# Substitutions in a minibinder against an Acinetobacter DUF551 protein

A tyrosine on a β-strand is the landmark of this site on the DUF551 domain-containing protein from the Acinetobacter calcoaceticus/baumannii complex. The starting design, a 94-residue minibinder, meets it with both a helix and a strand. Nothing here is measured in a lab: the structures and the effect of each change are all computed.

Target sequence: MSWIKDKAQLPERNSMVAVAIQIDEESVDYHVAYFDVCNEGKDEFVLAQVGEIYTPEQIAAWQPLTKI

Starting binder sequence: HPPRKKVFLVVPMESEVTIDFMMIVGEVVKDFKKVVVKKLGRVSPEEVSLDLYIRRLKGNTVIITLALEVPEGIPVDKERLAREFLERLKKALQ

Here is the predicted structure of the unmutated complex.
Amino acid sequence: MSWIKDKAQLPERNSMVAVAIQIDEESVDYHVAYFDVCNEGKDEFVLAQVGEIYTPEQIAAWQPLTKI
Amino acid sequence: HPPRKKVFLVVPMESEVTIDFMMIVGEVVKDFKKVVVKKLGRVSPEEVSLDLYIRRLKGNTVIITLALEVPEGIPVDKERLAREFLERLKKALQ
Repeated sequence: MSWIKDKAQLPERNSMVAVAIQIDEESVDYHVAYFDVCNEGKDEFVLAQVGEIYTPEQIAAWQPLTKI
Repeated sequence: HPPRKKVFLVVPMESEVTIDFMMIVGEVVKDFKKVVVKKLGRVSPEEVSLDLYIRRLKGNTVIITLALEVPEGIPVDKERLAREFLERLKKALQ
């Protein structure tokens, strides 16, 4: 399984995914997030632990979580 | 309510960050919270929080940081806890 970097590819609504957030040229943070579409029709990644909201343009990559 | 302090367990290692890695680390952290509560001895589970941060640096150097929050008067040996977490994580990754 590989990270999805194409911003035209989005997760299923109301799904949990792994996200990679580029901090600087050398550093990447990894989080679990929920993906959904808000009431205003905007696509949102909501980080599960801290509740911060990111748009698809702000995410470096995402990947669906595998069933374990 | 009693004052709390935040202690950071910093655990560097070499690893690729895959979904399997993230899921295993998450499970080890869940189990490790129970270990920390037991080892500290004078705290309830409600008084302890343990948050997980995963950062990859250049190459495959990964810094796992556990943000541990406990009541201020509780002594914490963060180096020993970090070492034990790493041992448990390495075993889980085998």

That tyrosine is target Tyr30. The binder's second strand runs beside it, with Ile54, Arg56 and the loop residue Lys58 forming backbone hydrogen bonds to target Tyr30, Val28 and Glu26, respectively. Binder Arg55 makes a salt bridge with target Asp29. From the binder's first helix, Met22 reaches target Trp3, Ala18, Tyr30 and His31, while Ile19 and Met23 lie against target Leu65.

All substitutions are in the binder. Each variant is made from, and compared with, the baseline, meaning the best design up to that point.

Variant 1. Val17Leu + Ile54Ala + Arg56Gln is predicted to be strongly deleterious. All three original residues rest against target Tyr30, and the model cannot place the variant with confidence, so its contacts are unknown. Reshaping so much of the ring's surroundings may be the cause, but no single substitution can be blamed.

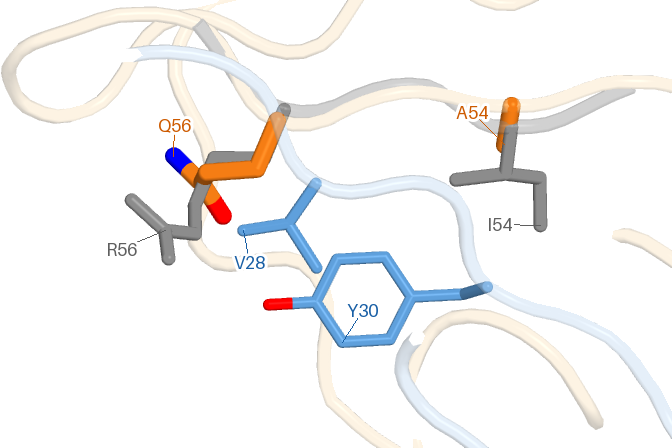
Ile54Ala and Arg56Gln near target Val28 and Tyr30, with the variant overlaid on the earlier pose, old side chains in gray, new ones in orange and target residues in blue. Throughout, dashed lines are the polar contacts of just the one model drawn; the text follows the consensus of the predictions, so the two can differ.

Variant 2. Asp51Ser + Arg56Gln is more likely to bind, by the model, and becomes the baseline. Binder Gln56 keeps the arginine's backbone bond to target Val28, along with its hydrogen bond and packing against target Tyr30, so these contacts need no positive charge. Binder Ser51 grazes target Gln49 and Val50, where the aspartate grazed only Gln49. Such similar contacts leave the source of the gain unclear, though Arg56Gln now seems unlikely to explain variant 1 alone.

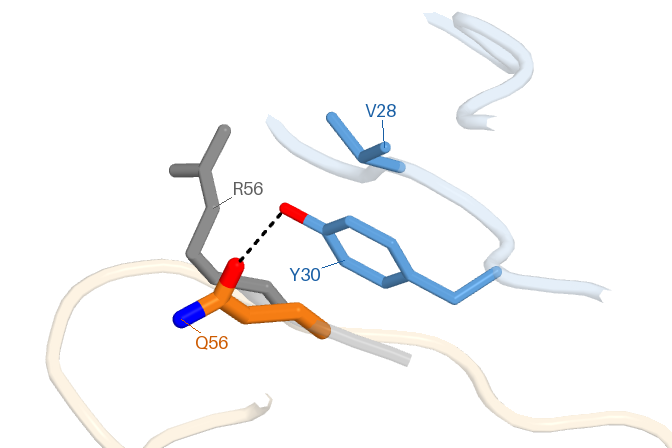
Arg56Gln beside target Val28 and Tyr30.

Variant 3. Met22Arg + Met23Asp is predicted to destabilize the complex severely. In the baseline, binder Met22 lies against target Ala18, Tyr30 and His31, and binder Met23 against target Leu65. No reliable arrangement emerges for the variant. Charged groups are costly to remove from water, which probably makes this pair a poor match for a largely nonpolar surface.

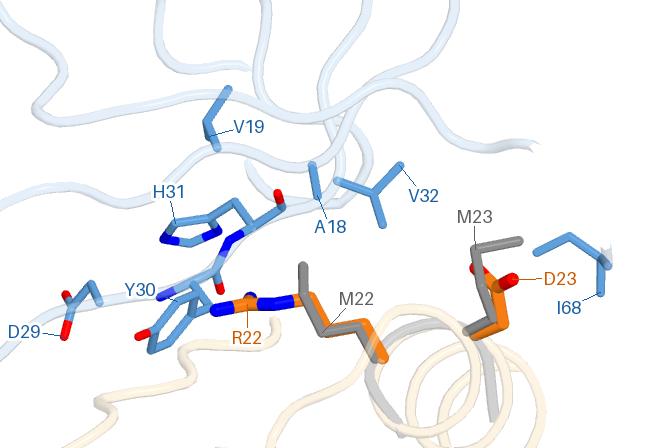
Met22Arg and Met23Asp overlaid on the earlier pose, near target Ala18, Tyr30, His31 and their neighbors.

Variant 4. With Met22Gly + Gly26Gln + Gln56Phe, the binder is far less likely to bind, by the model, and its position becomes uncertain. Glycine removes the side chain that reaches target Ala18, Tyr30 and His31, and phenylalanine cannot offer the glutamine's side-chain hydrogen bonding at Tyr30. Binder position 26 also gains bulk near target Gln49. Any of these could contribute.

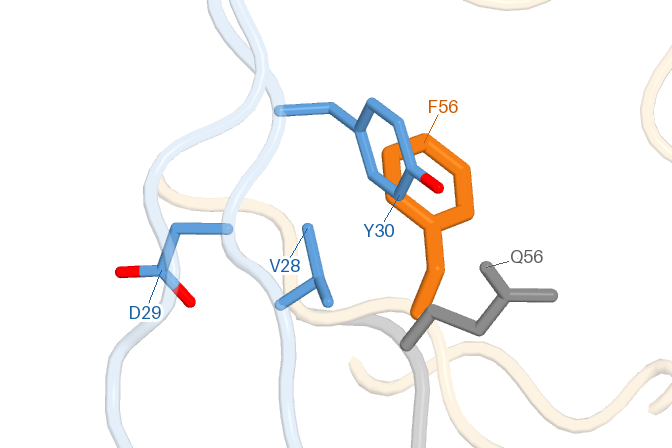
Gln56Phe overlaid on the earlier pose, beside target Val28, Asp29 and Tyr30.

Variant 5. Val29Ser + Leu50Val + Leu57Lys is predicted to be beneficial, and all three substitutions carry forward. Binder Ser29 hydrogen-bonds to target Gln49, which the valine only brushed, and binder Lys30 now settles against the same glutamine. Binder Lys57 hydrogen-bonds to target Ser27, where leucine made only glancing contact. Binder Val50, like the leucine before it, just skims target Gln49. Polar side chains plausibly suit these polar margins of the site, although their separate contributions are unknown.

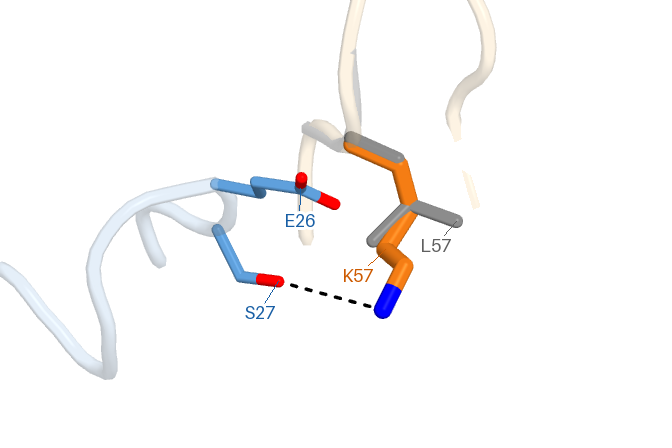
Leu57Lys beside target Glu26 and Ser27.

Variant 6. Gly26Thr is predicted to destabilize the complex. Binder Gly26 sits on the helix in faint contact with target Gln49, and threonine adds only an equally faint contact with target Val32. The contacts do not explain the loss, though a β-branched residue may sit less comfortably at this point in the helix.

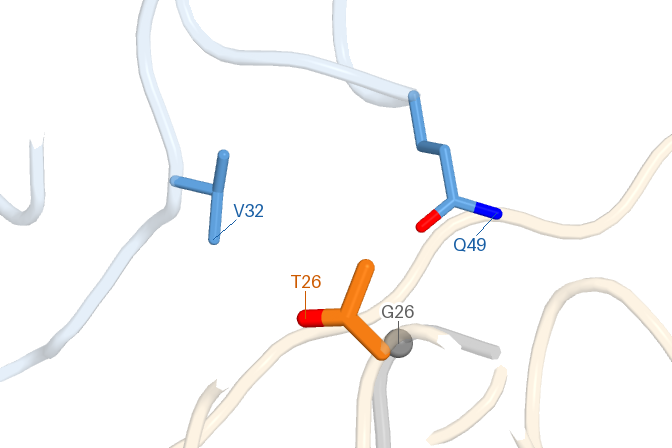
Gly26Thr near target Val32 and Gln49.

Variant 7. Ile19Val + Met23Gln + Gly26Thr is predicted to be neutral, and the baseline stays. Binder Val19 still meets target Gln63 and Leu65. Binder Gln23 keeps the methionine's contact with Leu65 and adds a hydrogen bond to the backbone of target Thr66. Binder Thr26 again brushes target Val32 and Gln49, while binder Lys30 leaves Gln49. Since Gly26Thr alone is unfavorable, the other substitutions appear to compensate, perhaps through the new hydrogen bond.

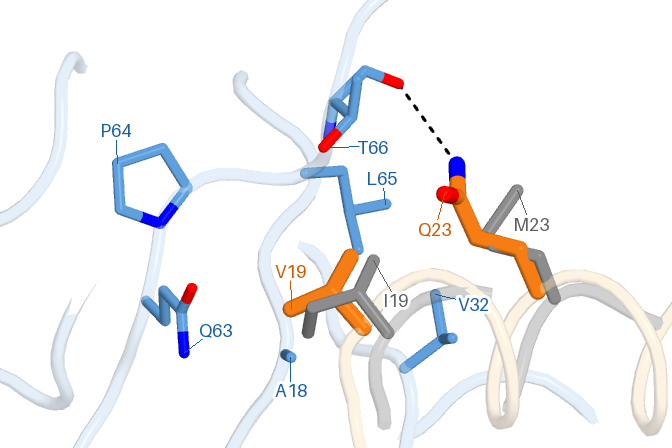
Ile19Val and Met23Gln near target Ala18, Val32 and the stretch from Gln63 to Thr66.

Variant 8. Met22Val makes the design much less likely to bind, by the model. Valine still touches target Tyr30 but no longer reaches target Ala18 or His31, and binder Lys30 loses its contact with target Gln49. Because this substitution stands alone, it shows that nonpolar character is not enough here. The length and flexibility of methionine probably let it fill space that a short, branched side chain cannot.

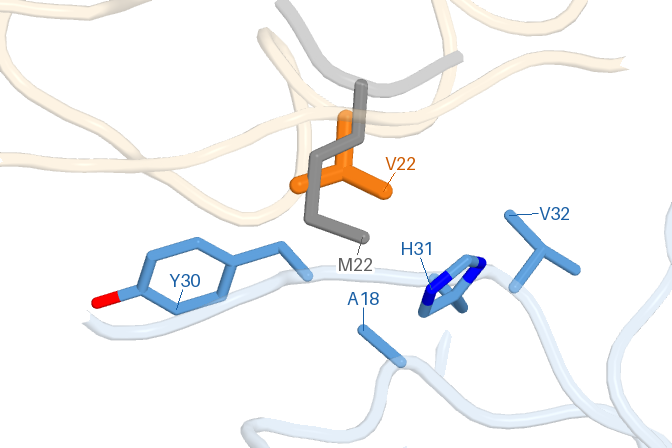
Met22Val among target Ala18, Tyr30, His31 and Val32.

Variant 9. Lys30Ala + Tyr53Asp is predicted to be deleterious. Binder Ala30 gives up the lysine's contact with target Gln49. The ring of binder Tyr53 covers target His31 and Val50, whereas aspartate only grazes His31. Binder Ser29 and Ser51 also lose their hydrogen bonds to the side of the site at target Gln49, and a new contact between binder Met22 and target Trp3 does not make up the difference. The pair seems to loosen this whole flank.

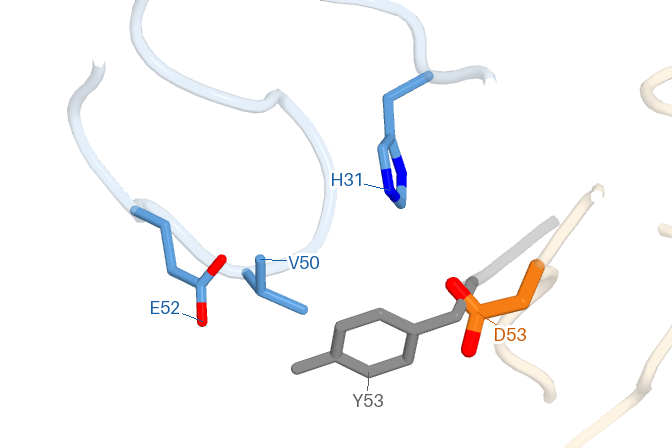
Tyr53Asp near target His31, Val50 and Glu52.

Variant 10. Ser51Asp + Arg55Ile is less likely to bind, by the model. Binder Asp51 lacks the serine's hydrogen bond to the backbone of target Gln49. Isoleucine gives up the arginine's salt bridge with target Asp29 and its packing against target Ile23 and Ser27. The binder shifts, and Ile55 forms a backbone bond with target Tyr30, the partner of Ile54 in the baseline. Binder Ile19 trades target Leu65 for Met1, and binder Met22 trades target His31 for Trp3. The arginine may help hold the strands in register.

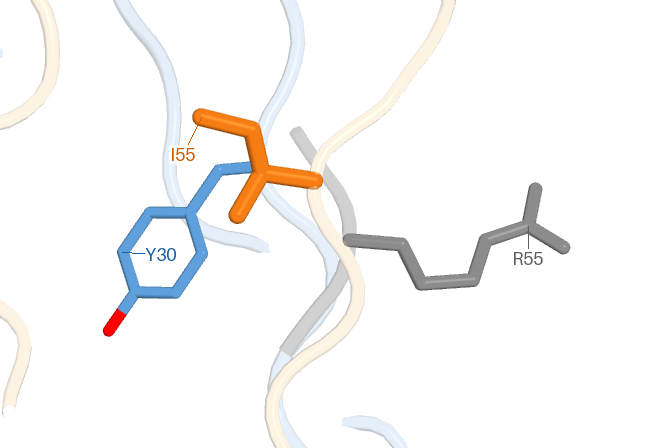
Arg55Ile beside target Tyr30, with the previous binder overlaid on the new pose.

Variant 11. A large destabilization of the complex is predicted for Ile54Asn + Arg55Ala. Again the salt bridge with target Asp29 disappears, the binder shifts, and position 55 takes up the backbone bond to target Tyr30. Binder Asn54 instead hydrogen-bonds to Asp29 and leans on target His31. Binder Ile19 stops packing against target Gln63 and Leu65, though it gains a backbone bond to Gln63. A similar slip with two different replacements for Arg55 supports its role in alignment, although neither is tested alone.

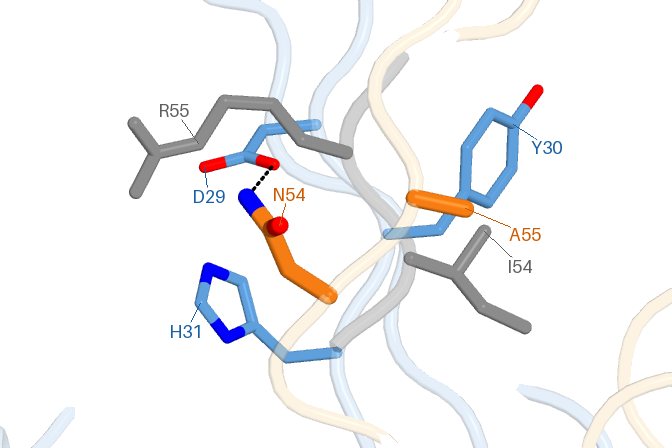
Arg55Ala and Ile54Asn near target Asp29, Tyr30 and His31, with the previous binder overlaid on the new pose.

Variant 12. Ile54Lys + Lys57His + Lys58Tyr is predicted to be highly deleterious, and the binder docks in a different way. The baseline bonds from binder positions 54, 57 and 58 to target Tyr30, Ser27 and Glu26 are all gone. Lys54 finds no consistent partner, His57 skims target Gln49, and Tyr58 lands on target Met16, Ala48 and Gln49. These contacts appear to be a poor replacement for the original strand pairing.

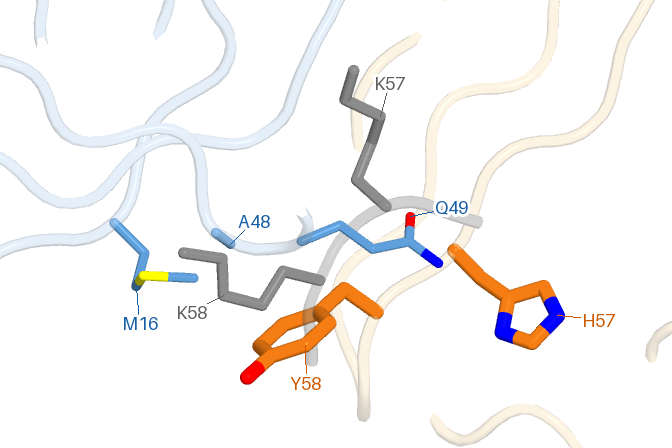
Lys58Tyr and Lys57His near target Met16, Ala48 and Gln49, with the previous binder overlaid on the new pose.

Variant 13. Val17Trp is predicted to destabilize the complex greatly. The tryptophan keeps this binder loop in contact with target Tyr30 and also reaches target Trp3, while binder Met22 picks up target Val32. Farther along the helix, however, binder Ser29 and Lys30 both lose target Gln49. The bulky ring may nudge the helix out of place, so that extra contact at one end costs contact at the other.

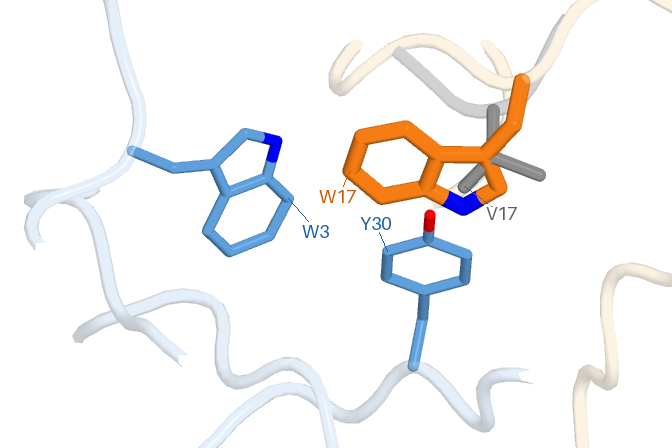
Val17Trp beside target Trp3 and Tyr30.

Variant 14. Leu52Val + Ile54Ser + Arg55Gly is far less likely to bind, by the model, which finds no dependable placement for it. Binder Leu52 has only light contacts in the baseline, but Ile54 pairs with target Tyr30 and Arg55 engages target Ile23, Ser27 and Asp29. Glycine removes the salt bridge, and serine and glycine both favor a strand less than the residues they replace. The pairing strand itself may therefore be weakened.

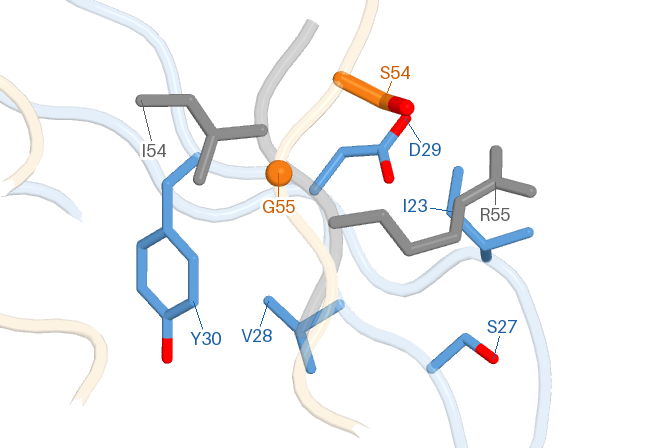
Arg55Gly and Ile54Ser overlaid on the earlier pose, near target Ile23 and the strand from Ser27 to Tyr30.

Variant 15. Ser51Gly is predicted to stabilize the complex and enters the baseline. The serine's hydrogen bond to the backbone of target Gln49 is lost, and glycine only brushes target Gln49 and Val50. Its neighbors gain: binder Val50 now makes a backbone hydrogen bond with Gln49, and binder Tyr53 hydrogen-bonds to target Glu52. Glycine's small size and backbone freedom probably let this stretch settle into a better fit.

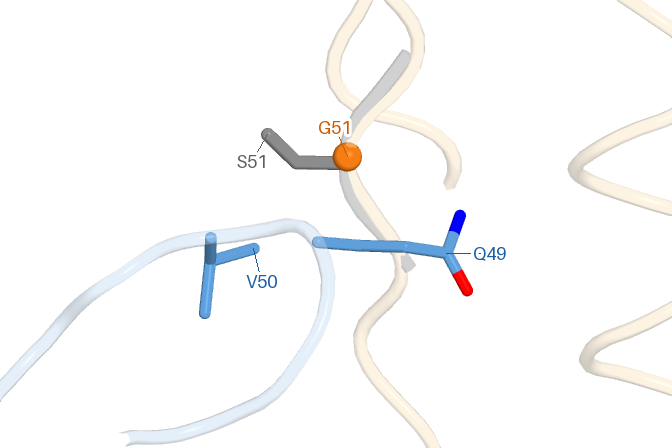
Ser51Gly near target Gln49 and Val50.

Variant 16. The prediction for Ile19Val + Met22Val + Phe32Tyr is strongly deleterious, with no trustworthy model of the complex. The substitutions shorten the binder side chains facing target Gln63 and Leu65 and target Ala18, Tyr30 and His31, while binder Phe32 has no regular target contact to lose. Met22Val is the leading suspect, since it is damaging alone and Ile19Val appears in a neutral combination.

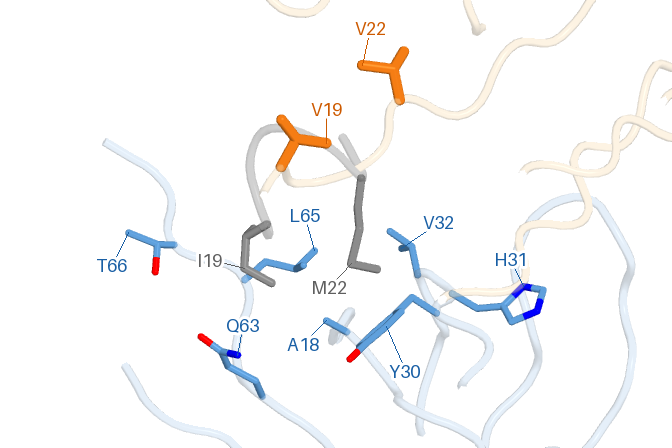
Met22Val and Ile19Val overlaid on the earlier pose, near target Ala18, Tyr30, His31, Gln63 and Leu65.

Variant 17. Met23Lys + Lys30Glu + Ile54Phe is predicted to destabilize the complex substantially. Binder Lys23 retains target Leu65 and reaches Ile68, and binder Phe54 keeps the backbone bond to target Tyr30 while adding contact with that residue. The visible losses lie on the flank: binder Glu30 does not hold target Gln49, and the hydrogen bonds from binder Ser29 to Gln49 and from binder Tyr53 to target Glu52 vanish. The charge reversal may disturb this region, but it is not tested separately.

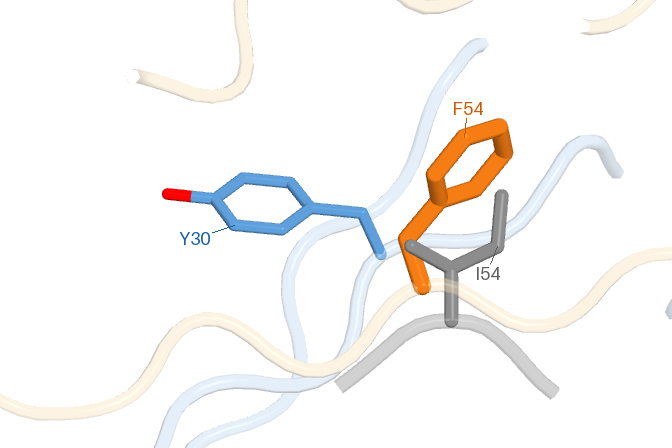
Ile54Phe beside target Tyr30.

Variant 18. Met22Val + Met23Gln is less likely to bind, by the model. Binder Val22 touches target Tyr30 and His31 but falls short of Ala18, which binder Ile19 now contacts. Binder Gln23 stays against target Leu65, without the Thr66 hydrogen bond of variant 7, and binder Ile54 gains packing with Tyr30. The loss is milder than for Met22Val alone, but the baselines differ, so the glutamine cannot be credited with softening it.

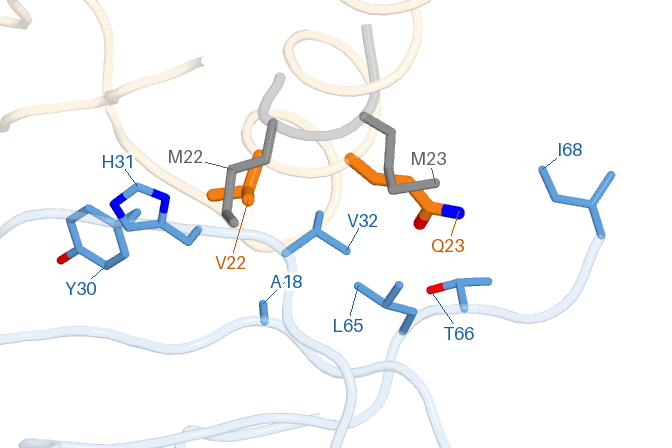
Met22Val and Met23Gln near target Ala18, Tyr30, His31, Leu65 and their neighbors.

The best design overall is variant 15, which differs from the start by Val29Ser + Leu50Val + Asp51Gly + Arg56Gln + Leu57Lys. By the model, it is far more likely to bind than the starting design, and its interface is predicted with confidence.

Final binder sequence: HPPRKKVFLVVPMESEVTIDFMMIVGEVSKDFKKVVVKKLGRVSPEEVSVGLYIRQKKGNTVIITLALEVPEGIPVDKERLAREFLERLKKALQ

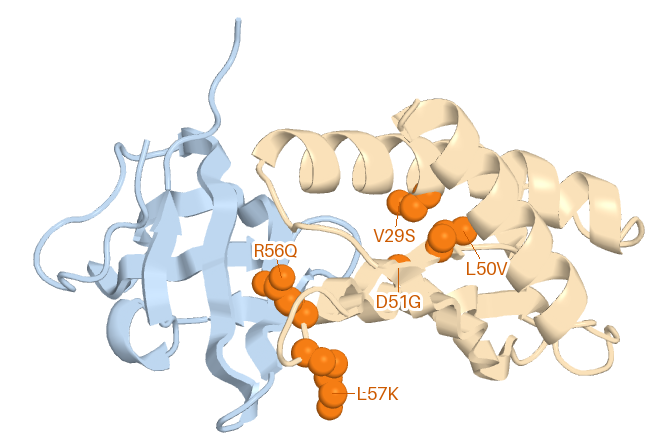
The final complex, with the target in pale blue, the binder in pale orange and the side chains that differ from the start as orange spheres.

Against this target, the predictions favor a strand paired with target Glu26, Val28 and Tyr30 through the backbone of binder positions 58, 56 and 54. Arginine at binder position 55 supplies the salt bridge to target Asp29 and appears to keep that pairing aligned, while glutamine at 56 suffices to hydrogen-bond with Tyr30. Isoleucine remains the safest choice at 54, although every alternative comes with other substitutions.

Beside the strand, the predictions favor a long, flexible, nonpolar methionine at binder position 22 to span target Ala18, Tyr30 and His31, with a compact valine at 17. Binder positions 19 and 23 cover target Leu65 and seem more forgiving, accepting valine and glutamine in one combination. On the flank formed by target Gln49, Val50 and Glu52, the preferred binder has serine at 29, lysine at 30, glycine at 51 and tyrosine at 53.

The clearest things to avoid are valine at binder position 22, tryptophan at 17 and threonine alone at 26. Combinations that put charges at both 22 and 23, remove Arg55 or replace Lys30 also fare poorly in the model. The predicted gains come with small or polar residues around the rim, leaving the strand pairing and the packing around target Tyr30 in place.